User: The surface this nanobody covers is a patch of helices and neighbouring loops on an SDR family NAD(P)-dependent oxidoreductase from Eubacteriales.

Target sequence: MKVLVIGADKGLGALLPGVLKEGGHDVAAGYYNLEGYSGDTDDDILRLQMDVTDETQLLKAADRLKEKYGELDAVIDVAGILLNDDREKNLLEQPLESIRAHMDVNALGLLLAFRSLLPVMAKGSRFFAVTSEGGSFTLAGTLFPAYSVSKTAANKFVQVLRLTLAEQGNTDVDLIAVHPGRMNTEMGRTTANMEPIDSAYGFRDLVEGKTKVDSSKNWFIDYKGNPMPV

Starting nanobody: EVQLVESGGGLVQAGGSLRLFCAASGFTVKKHFMAWLRQAPGKRREWVALITNVGTKFYAKSVKDRFTISRDNAKNTVSLQMNSLKPEDTAIYFCAKIDGSGGSRFSSWGQGTQVTVSS

Predicted structure:
């Protein structure tokens, strides 16, 4: 399958290209900062500059993807931020520019990535938008408050976009919100079973259809295909 | 037959350095995620460093900026450069191959190599 990973700079996003290549897929990887990429360069992975807040970069990436692959079979959009102000300060104290940054990247960035890539997505393709359990109204809490608000907005964008496609009679692309597991830091877990790697293989199973998902019933799931509460 | 053989362990004073090696046979390290794990006495085994099949590197927080994982494709080896060693780094160190399927992360383990850091 022809698969694009957006947000391949670190964490889950940095694991996904290798996991997908191991599965025999054709892989493109999008980076917030491609200049900072320090892995192998002697492979056939198409690496692209893709700041999800920069429409010019996203449209250039879409052109490059169309040129190389024609169409994409799947997109995994992992792009997102969790800034230190959000780890340290509640909403009553946090600077508005930090809160706006979370909304711009985590919510609006999802919308912009989806609509920029939609023209290059094949019939029967899937767009996996990585959101969070923090976007659930049911799973209430005060941890990472601006991040959580932004992921709620991201989940709502997914819902509204799904309804918009249905109203237009567009059944070509399936847009699904996915909680990736608990990724509240970079990959620094100390157990022998590293959840970021579990998540990466879970996304491969979703892409390959080994994990069956009926998105008409549950459009917000975890990386194992289980329903998440809205 | 998949085999992993760790070497390079030993006794070193705090602040010192060691380089561990993992010789692999029966598979090509370049095609896999390769990891270093460690187990201190009375502790559970923990992840230390990872290099992906596309050369991306990851480190546990406790070793970041002190340890460097690398791969030598010509020799089919993985290595771990350990600098600024602390007594807390005392453990048996294991090389592992990671396979993608279901619930299994580390499908192969070597015998390990002992690292002892004296204060």
């Amino acid at each position: 399958m022809k698969v694009l990973v957006i947000g391949a700079d670190k964490g889950l996003g940095a694991l996904l290209p290798g996991v997908l290549k191991e599965g025999g897929h054709d892989v493109a990887a999008g980076y917030y900062n491609l200049e900072g990429y320090s892995g192998d360069t002697d492979d056939d992975i198409l690496r692209l500059q893709m700041d999800v807040t920069d429409e010019t970069q996203l449209l250039k990436a879409a052109d490059r993807l169309k040129e190389k692959y024609g169409e994409l079979d799947a997109v995994i959009d992992v792009a997102g931020i969790l800034l230190n102000d959000d780890r340290e300060k509640n909403l009553l104290e946090q600077p508005l520019e930090s809160i706006r940054a979370h909304m711009d990247v985590n919510a609006l960035g999802l919308l912009l990535a989806f609509r920029s890539l939609l023209p290059v997505m094949a019939k029967g393709s899937r767009f996996f938008a990585v959101t969070s359990e923090g976007g659930s109204f049911t799973l209430a809490g005060t941890l990472f408050p601006a991040y959580s608000v932004s992921k709620t907005a991201a989940n709502k964008f997914v819902q509204v976009l799904r309804l918009t496609l249905a109203e237009q009679g567009n059944t070509d692309v399936d847009l699904i919100a996915v909680h990736p597991g608990r990724m509240n830091t970079e990959m620094g877990r100390t157990t022998a079973n590293m959840e970021p790697i579990d998540s990466a293989y879970g996304f491969r199973d979703l892409v390959e259809g080994k994990t069956k998902v009926d998105s008409s019933k549950n459009w917000f799931i975890d990386y194992k295909g289980n329903p998440m509460p809205v | 037959e998949v085999q992993l053989v760790e070497s390079g362990g030993g006794l070193v004073q705090a602040g010192g350095s060691l380089r561990l090696f993992c010789a692999a046979s029966g598979f090509t390290v370049k095609k896999h995620f390769m990891a270093w794990l460690r187990q201190a006495p009375g502790k559970r085994r923990e992840w230390v460093a990872l290099i992906t099949n596309v050369g991306t590197k990851f480190y546990a927080k406790s070793v970041k900026d002190r340890f460097t994982i690398s791969r030598d494709n010509a020799k089919n080896t993985v290595s771990l450069q350990m600098n600024s060693l602390k007594p807390e780094d005392t453990a048996i160190y294991f090389c592992a191959k990671i396979d993608g399927s279901g619930g299994s992360r580390f499908s192969s383990w070597g015998q390990g190599t002992q690292v002892t850091v004296s204060s």

How do they meet?

Model: The structures are predictions, and the binding changes are computed from them, not measured. Numbering runs sequentially along each chain, without an antibody scheme.

Binder F33 in CDR1 and N53, V54 and F58 in CDR2 cover the target helix spanning A14 to V19. Binder K30 and R71 form salt bridges with target D40, while CDR3 reaches target M194, I197, D198 and Y201.

User: What happens with the binder mutations T56Y and S101F?

Model: Predicted affinity falls sharply. Binder T56 in CDR2 only grazes target A14, Y37 and G39, and S101 in CDR3 has no stable partner. The mutant cannot be placed reliably. An aromatic ring may crowd the interface, but neither mutation can be blamed alone. The start remains the running best.

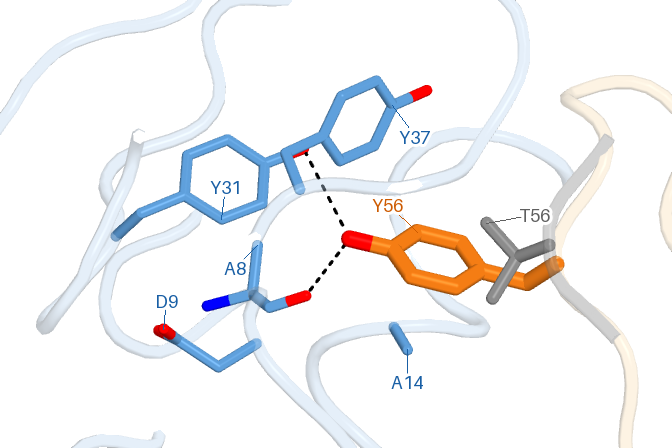
T56Y near target A14 and Y37, with the old side chain gray, the new one orange and target residues blue. Here and below, any dashes link polar atoms that lie close in one sampled model; the description keeps to bonds found in a majority of the models.

User: What about L50R?

Model: By the model, this design is far less likely to bind, and it is dropped. Binder L50 in CDR2 lightly touches target L15 and I197. No dependable pose emerges with arginine, whose long, charged side chain probably suits those hydrophobic neighbours poorly.

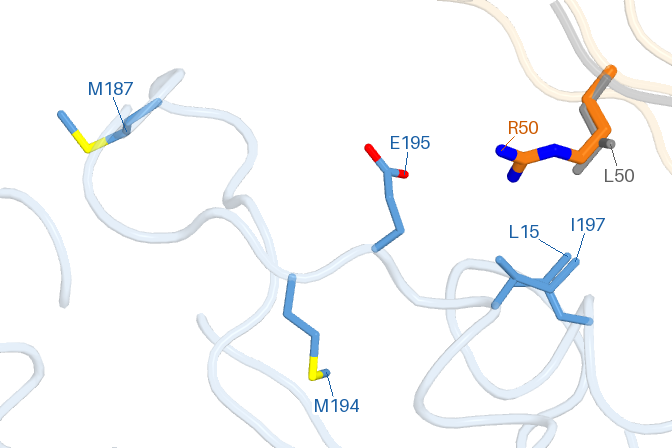
L50R beside target L15, M194 and I197.

User: And L50Y with G55Y?

Model: Predicted affinity falls steeply, so the start stands. Besides replacing L50, this removes a CDR2 glycine whose backbone hydrogen-bonds to target D40. The new pose is uncertain. Either tyrosine might be hard to accommodate, and their effects cannot be separated.

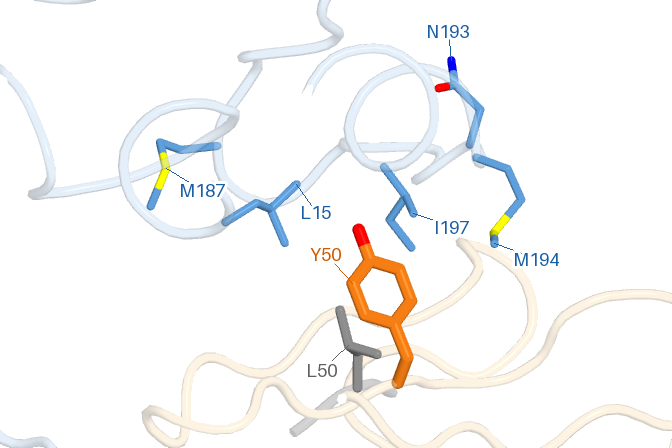
L50Y among target L15, M187, M194 and I197.

User: What does G100P do?

Model: Predicted affinity is essentially unchanged. In CDR3, G100 makes a backbone hydrogen bond to target Y201, whereas proline, which has no backbone NH, rests against that tyrosine. The exchange appears roughly even, and the mutation is not kept.

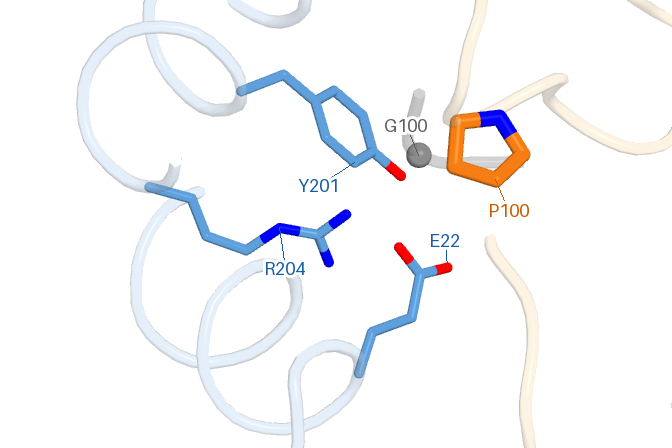
G100P with target E22, Y201 and R204.

User: How do K31D and T56A fare?

Model: Predicted affinity rises, making this the running best. Binder K31 in CDR1 brushes target E22, while aspartate makes no lasting contact. Alanine at 56 retains only a light touch on target A14. Binder K30 also comes near the like-charged target K21. These contacts do not explain the gain, and neither mutation is isolated.

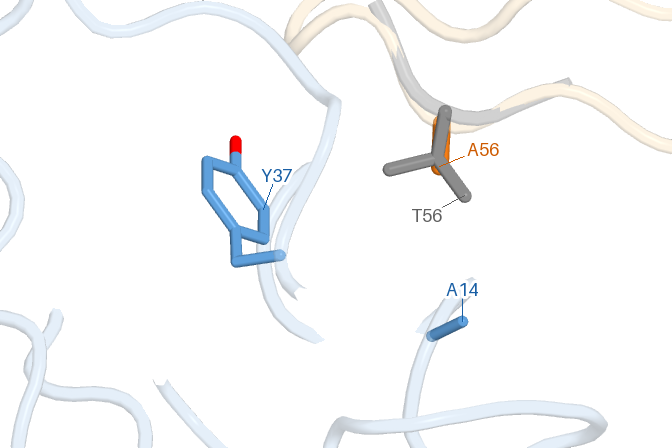
T56A next to target A14 and Y37.

User: On that background, what about K30Q, V54K, G55N and Y59E?

Model: The model makes binding much less likely, and none is retained. K30Q removes the charge that pairs with target D40. In CDR2, V54 lies against target G18 and I45, the backbones of V54 and G55 hydrogen-bond to D40, and Y59 has no regular partner. Disruption around D40 is plausible, but there is no trustworthy pose to confirm it.

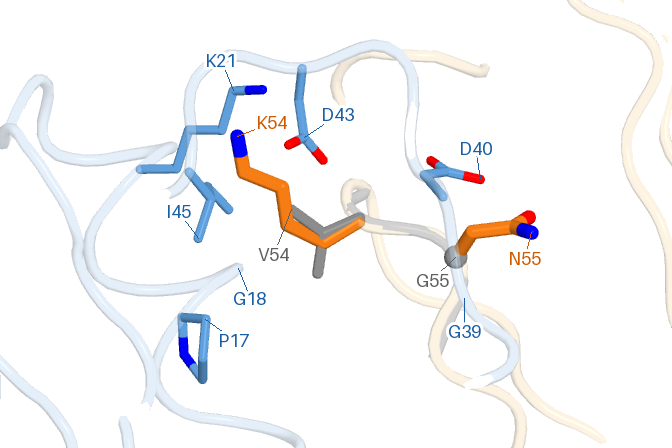
V54K and G55N laid onto the earlier design's pose, near target G18, K21, D40 and I45.

User: Suppose CDR3 takes I98Y, D99I, S101R and G102S?

Model: Predicted affinity rises, and all four enter the running best. Where I98 skims target I197, tyrosine packs against both I197 and Y201. R101, unlike the serine, lies along target Y201 and forms a salt bridge with D205. Positions 99 and 102 make no persistent contact before or after. Binder A56 also settles against target A14, and binder R105 against M194. Added packing and charge pairing may explain the gain, though it belongs to the group.

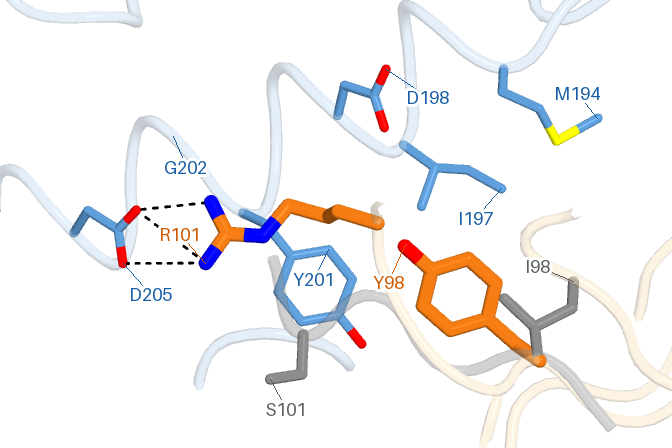
I98Y and S101R with target I197, Y201 and D205.

User: What follows from F58N and Y98M?

Model: This design is less likely to bind, by the model, and is set aside. The ring of binder F58 covers target G11, A14 and L15, which asparagine hardly reaches. M98 preserves the packing on target I197 and Y201. CDR3 gains hydrogen bonds, but its R105 loses hold of target M194 and D198. The missing ring at 58 is a suspect, though not isolated here.

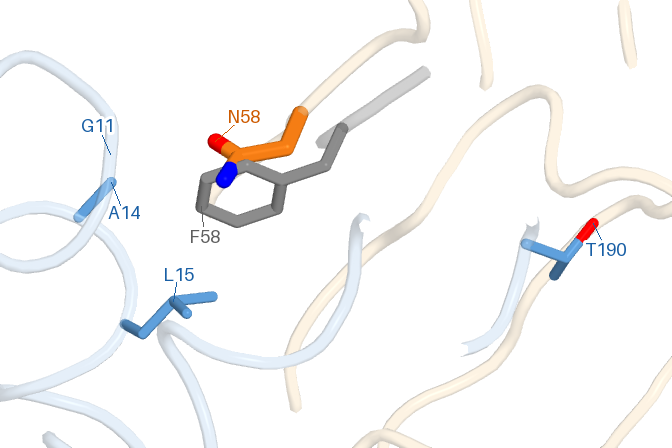
F58N facing target G11, A14 and L15.

User: What does G100P do in the present running best?

Model: Here predicted affinity rises, and proline is carried forward. In this background G100 has no steady contact, so P100 packs against target Y201 with no hydrogen bond to give up. Binder Y98 does lose its packing on Y201, and R101 approaches the like-charged target R204. Proline may also stiffen the altered loop, so one mutation's value can depend on its surroundings.

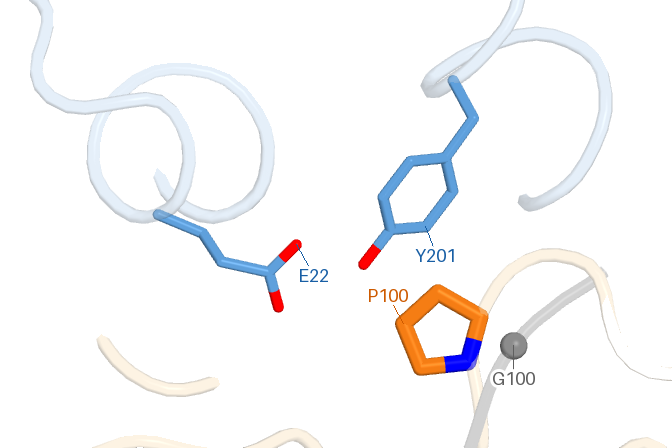
G100P near target E22 and Y201.

User: And P100L together with R101Q?

Model: There is a large fall in predicted affinity, so P100 and R101 stay. Leucine still contacts target Y201, but glutamine gives up arginine's packing there and its salt bridge with target D205. That loss probably matters, although removing proline's rigidity could contribute.

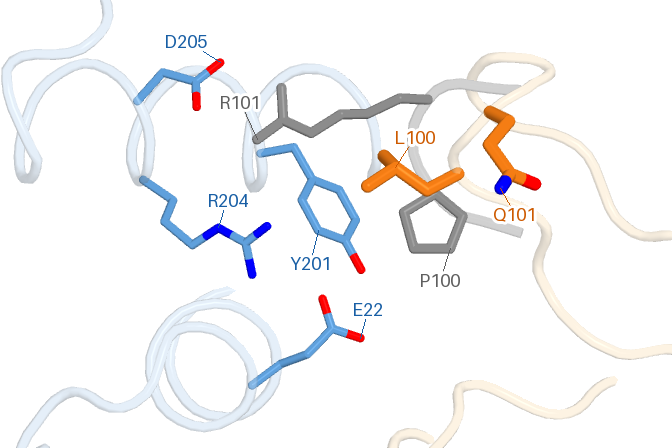
P100L and R101Q with target Y201, R204 and D205.

User: How about L50F with Y98V?

Model: Modelled affinity falls, leaving the running best unchanged. F50 presses on target L15, M194 and I197, where leucine only brushes I197. Meanwhile V98 scarcely reaches I197, which tyrosine packs against. Either the loss at 98 outweighs the new packing, or the ring at 50 may itself fit poorly.

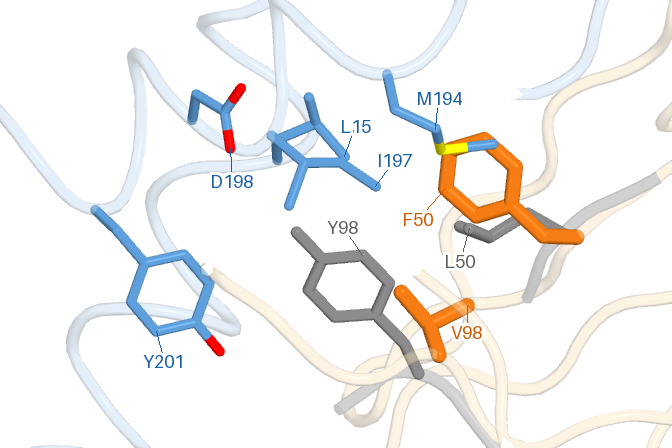
L50F and Y98V around target L15, M194 and I197.

User: What does F58Q give?

Model: Binding becomes less likely in the model, so F58 is kept. Glutamine hydrogen-bonds to the backbone of target G11 and still meets L15, but no longer covers A14. Binder R105 again loses target M194 and D198. A polar bond seems insufficient to replace a ring on this nonpolar patch.

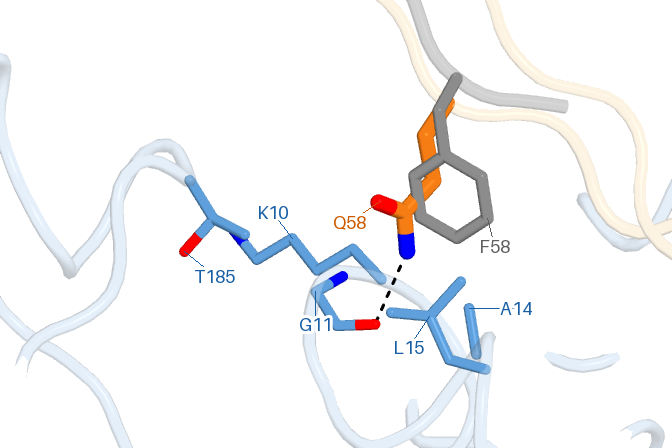
F58Q beside target G11, A14 and L15.

User: And N53R?

Model: Predicted affinity falls a long way, and the mutation is discarded. Binder N53 sits against target G18 and hydrogen-bonds to its backbone. Arginine contacts target G18 and E22 but lacks that bond, and binder K30 loses its salt bridge with D40. Despite new packing elsewhere, the longer side chain appears to disturb a close fit.

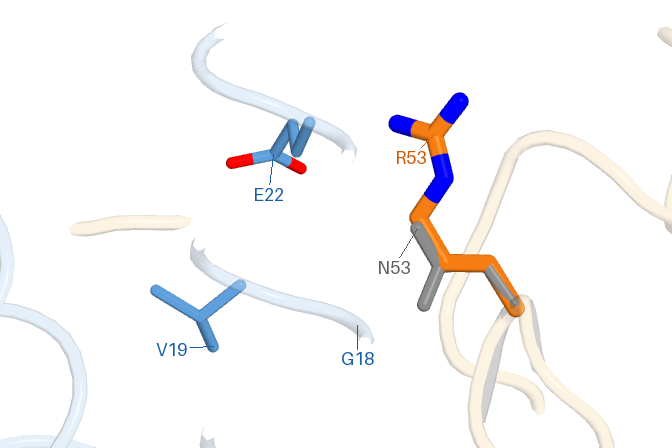
N53R by target G18, V19 and E22.

User: What about F58S?

Model: Computed affinity falls, and the running best holds. Serine makes no stable contact in place of the ring's packing on target G11, A14 and L15. Binder P100 also leaves target Y201, and R105 leaves M194 and D198. Together with asparagine and glutamine, this suggests that position 58 needs a broad hydrophobic side chain.

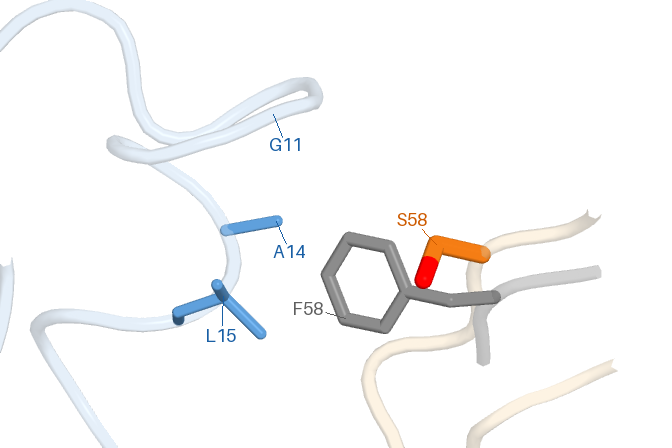
F58S opposite target G11, A14 and L15.

User: Which design is best overall?

Model: The one carrying K31D, T56A, I98Y, D99I, G100P, S101R and G102S, whose predicted affinity is far above the start's and whose interface is modelled with confidence.

Its sequence: EVQLVESGGGLVQAGGSLRLFCAASGFTVKDHFMAWLRQAPGKRREWVALITNVGAKFYAKSVKDRFTISRDNAKNTVSLQMNSLKPEDTAIYFCAKYIPRSGSRFSSWGQGTQVTVSS

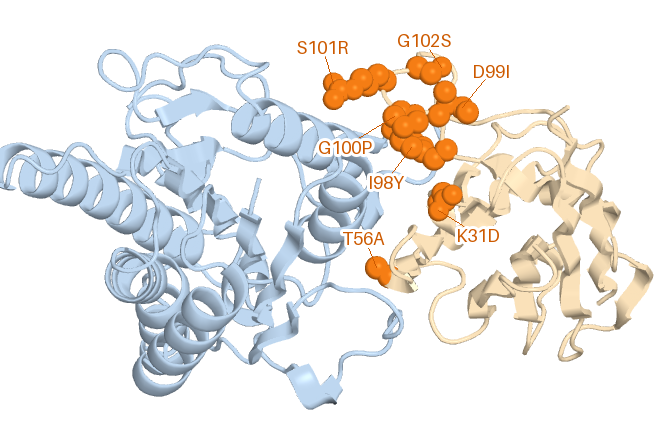
The whole final complex, with the target pale blue, the binder pale orange and side chains that differ from the start as orange spheres.

User: What does this target want from a binder?

Model: Along the target helix from A14 to V19, the predictions favor aromatic rings at binder positions 33 and 58, a short hydrogen-bonding asparagine at 53, and compact residues at 54 to 56. Target D40 is held by the CDR2 backbone and the positive binder residues K30 and R71.

In CDR3, they favor packing flanked by salt bridges: Y98 on target I197, P100 on Y201 and F106 on M194, with R101 and R105 pairing with target D205 and D198. Proline helps only in the already mutated background, and Y98 and R101 are supported only by combined mutations.

The predictions argue against polar replacements for F58 and arginine at 50 or 53. Less certainly, since other mutations accompany them, they also disfavor aromatic bulk at 50, 55 or 56.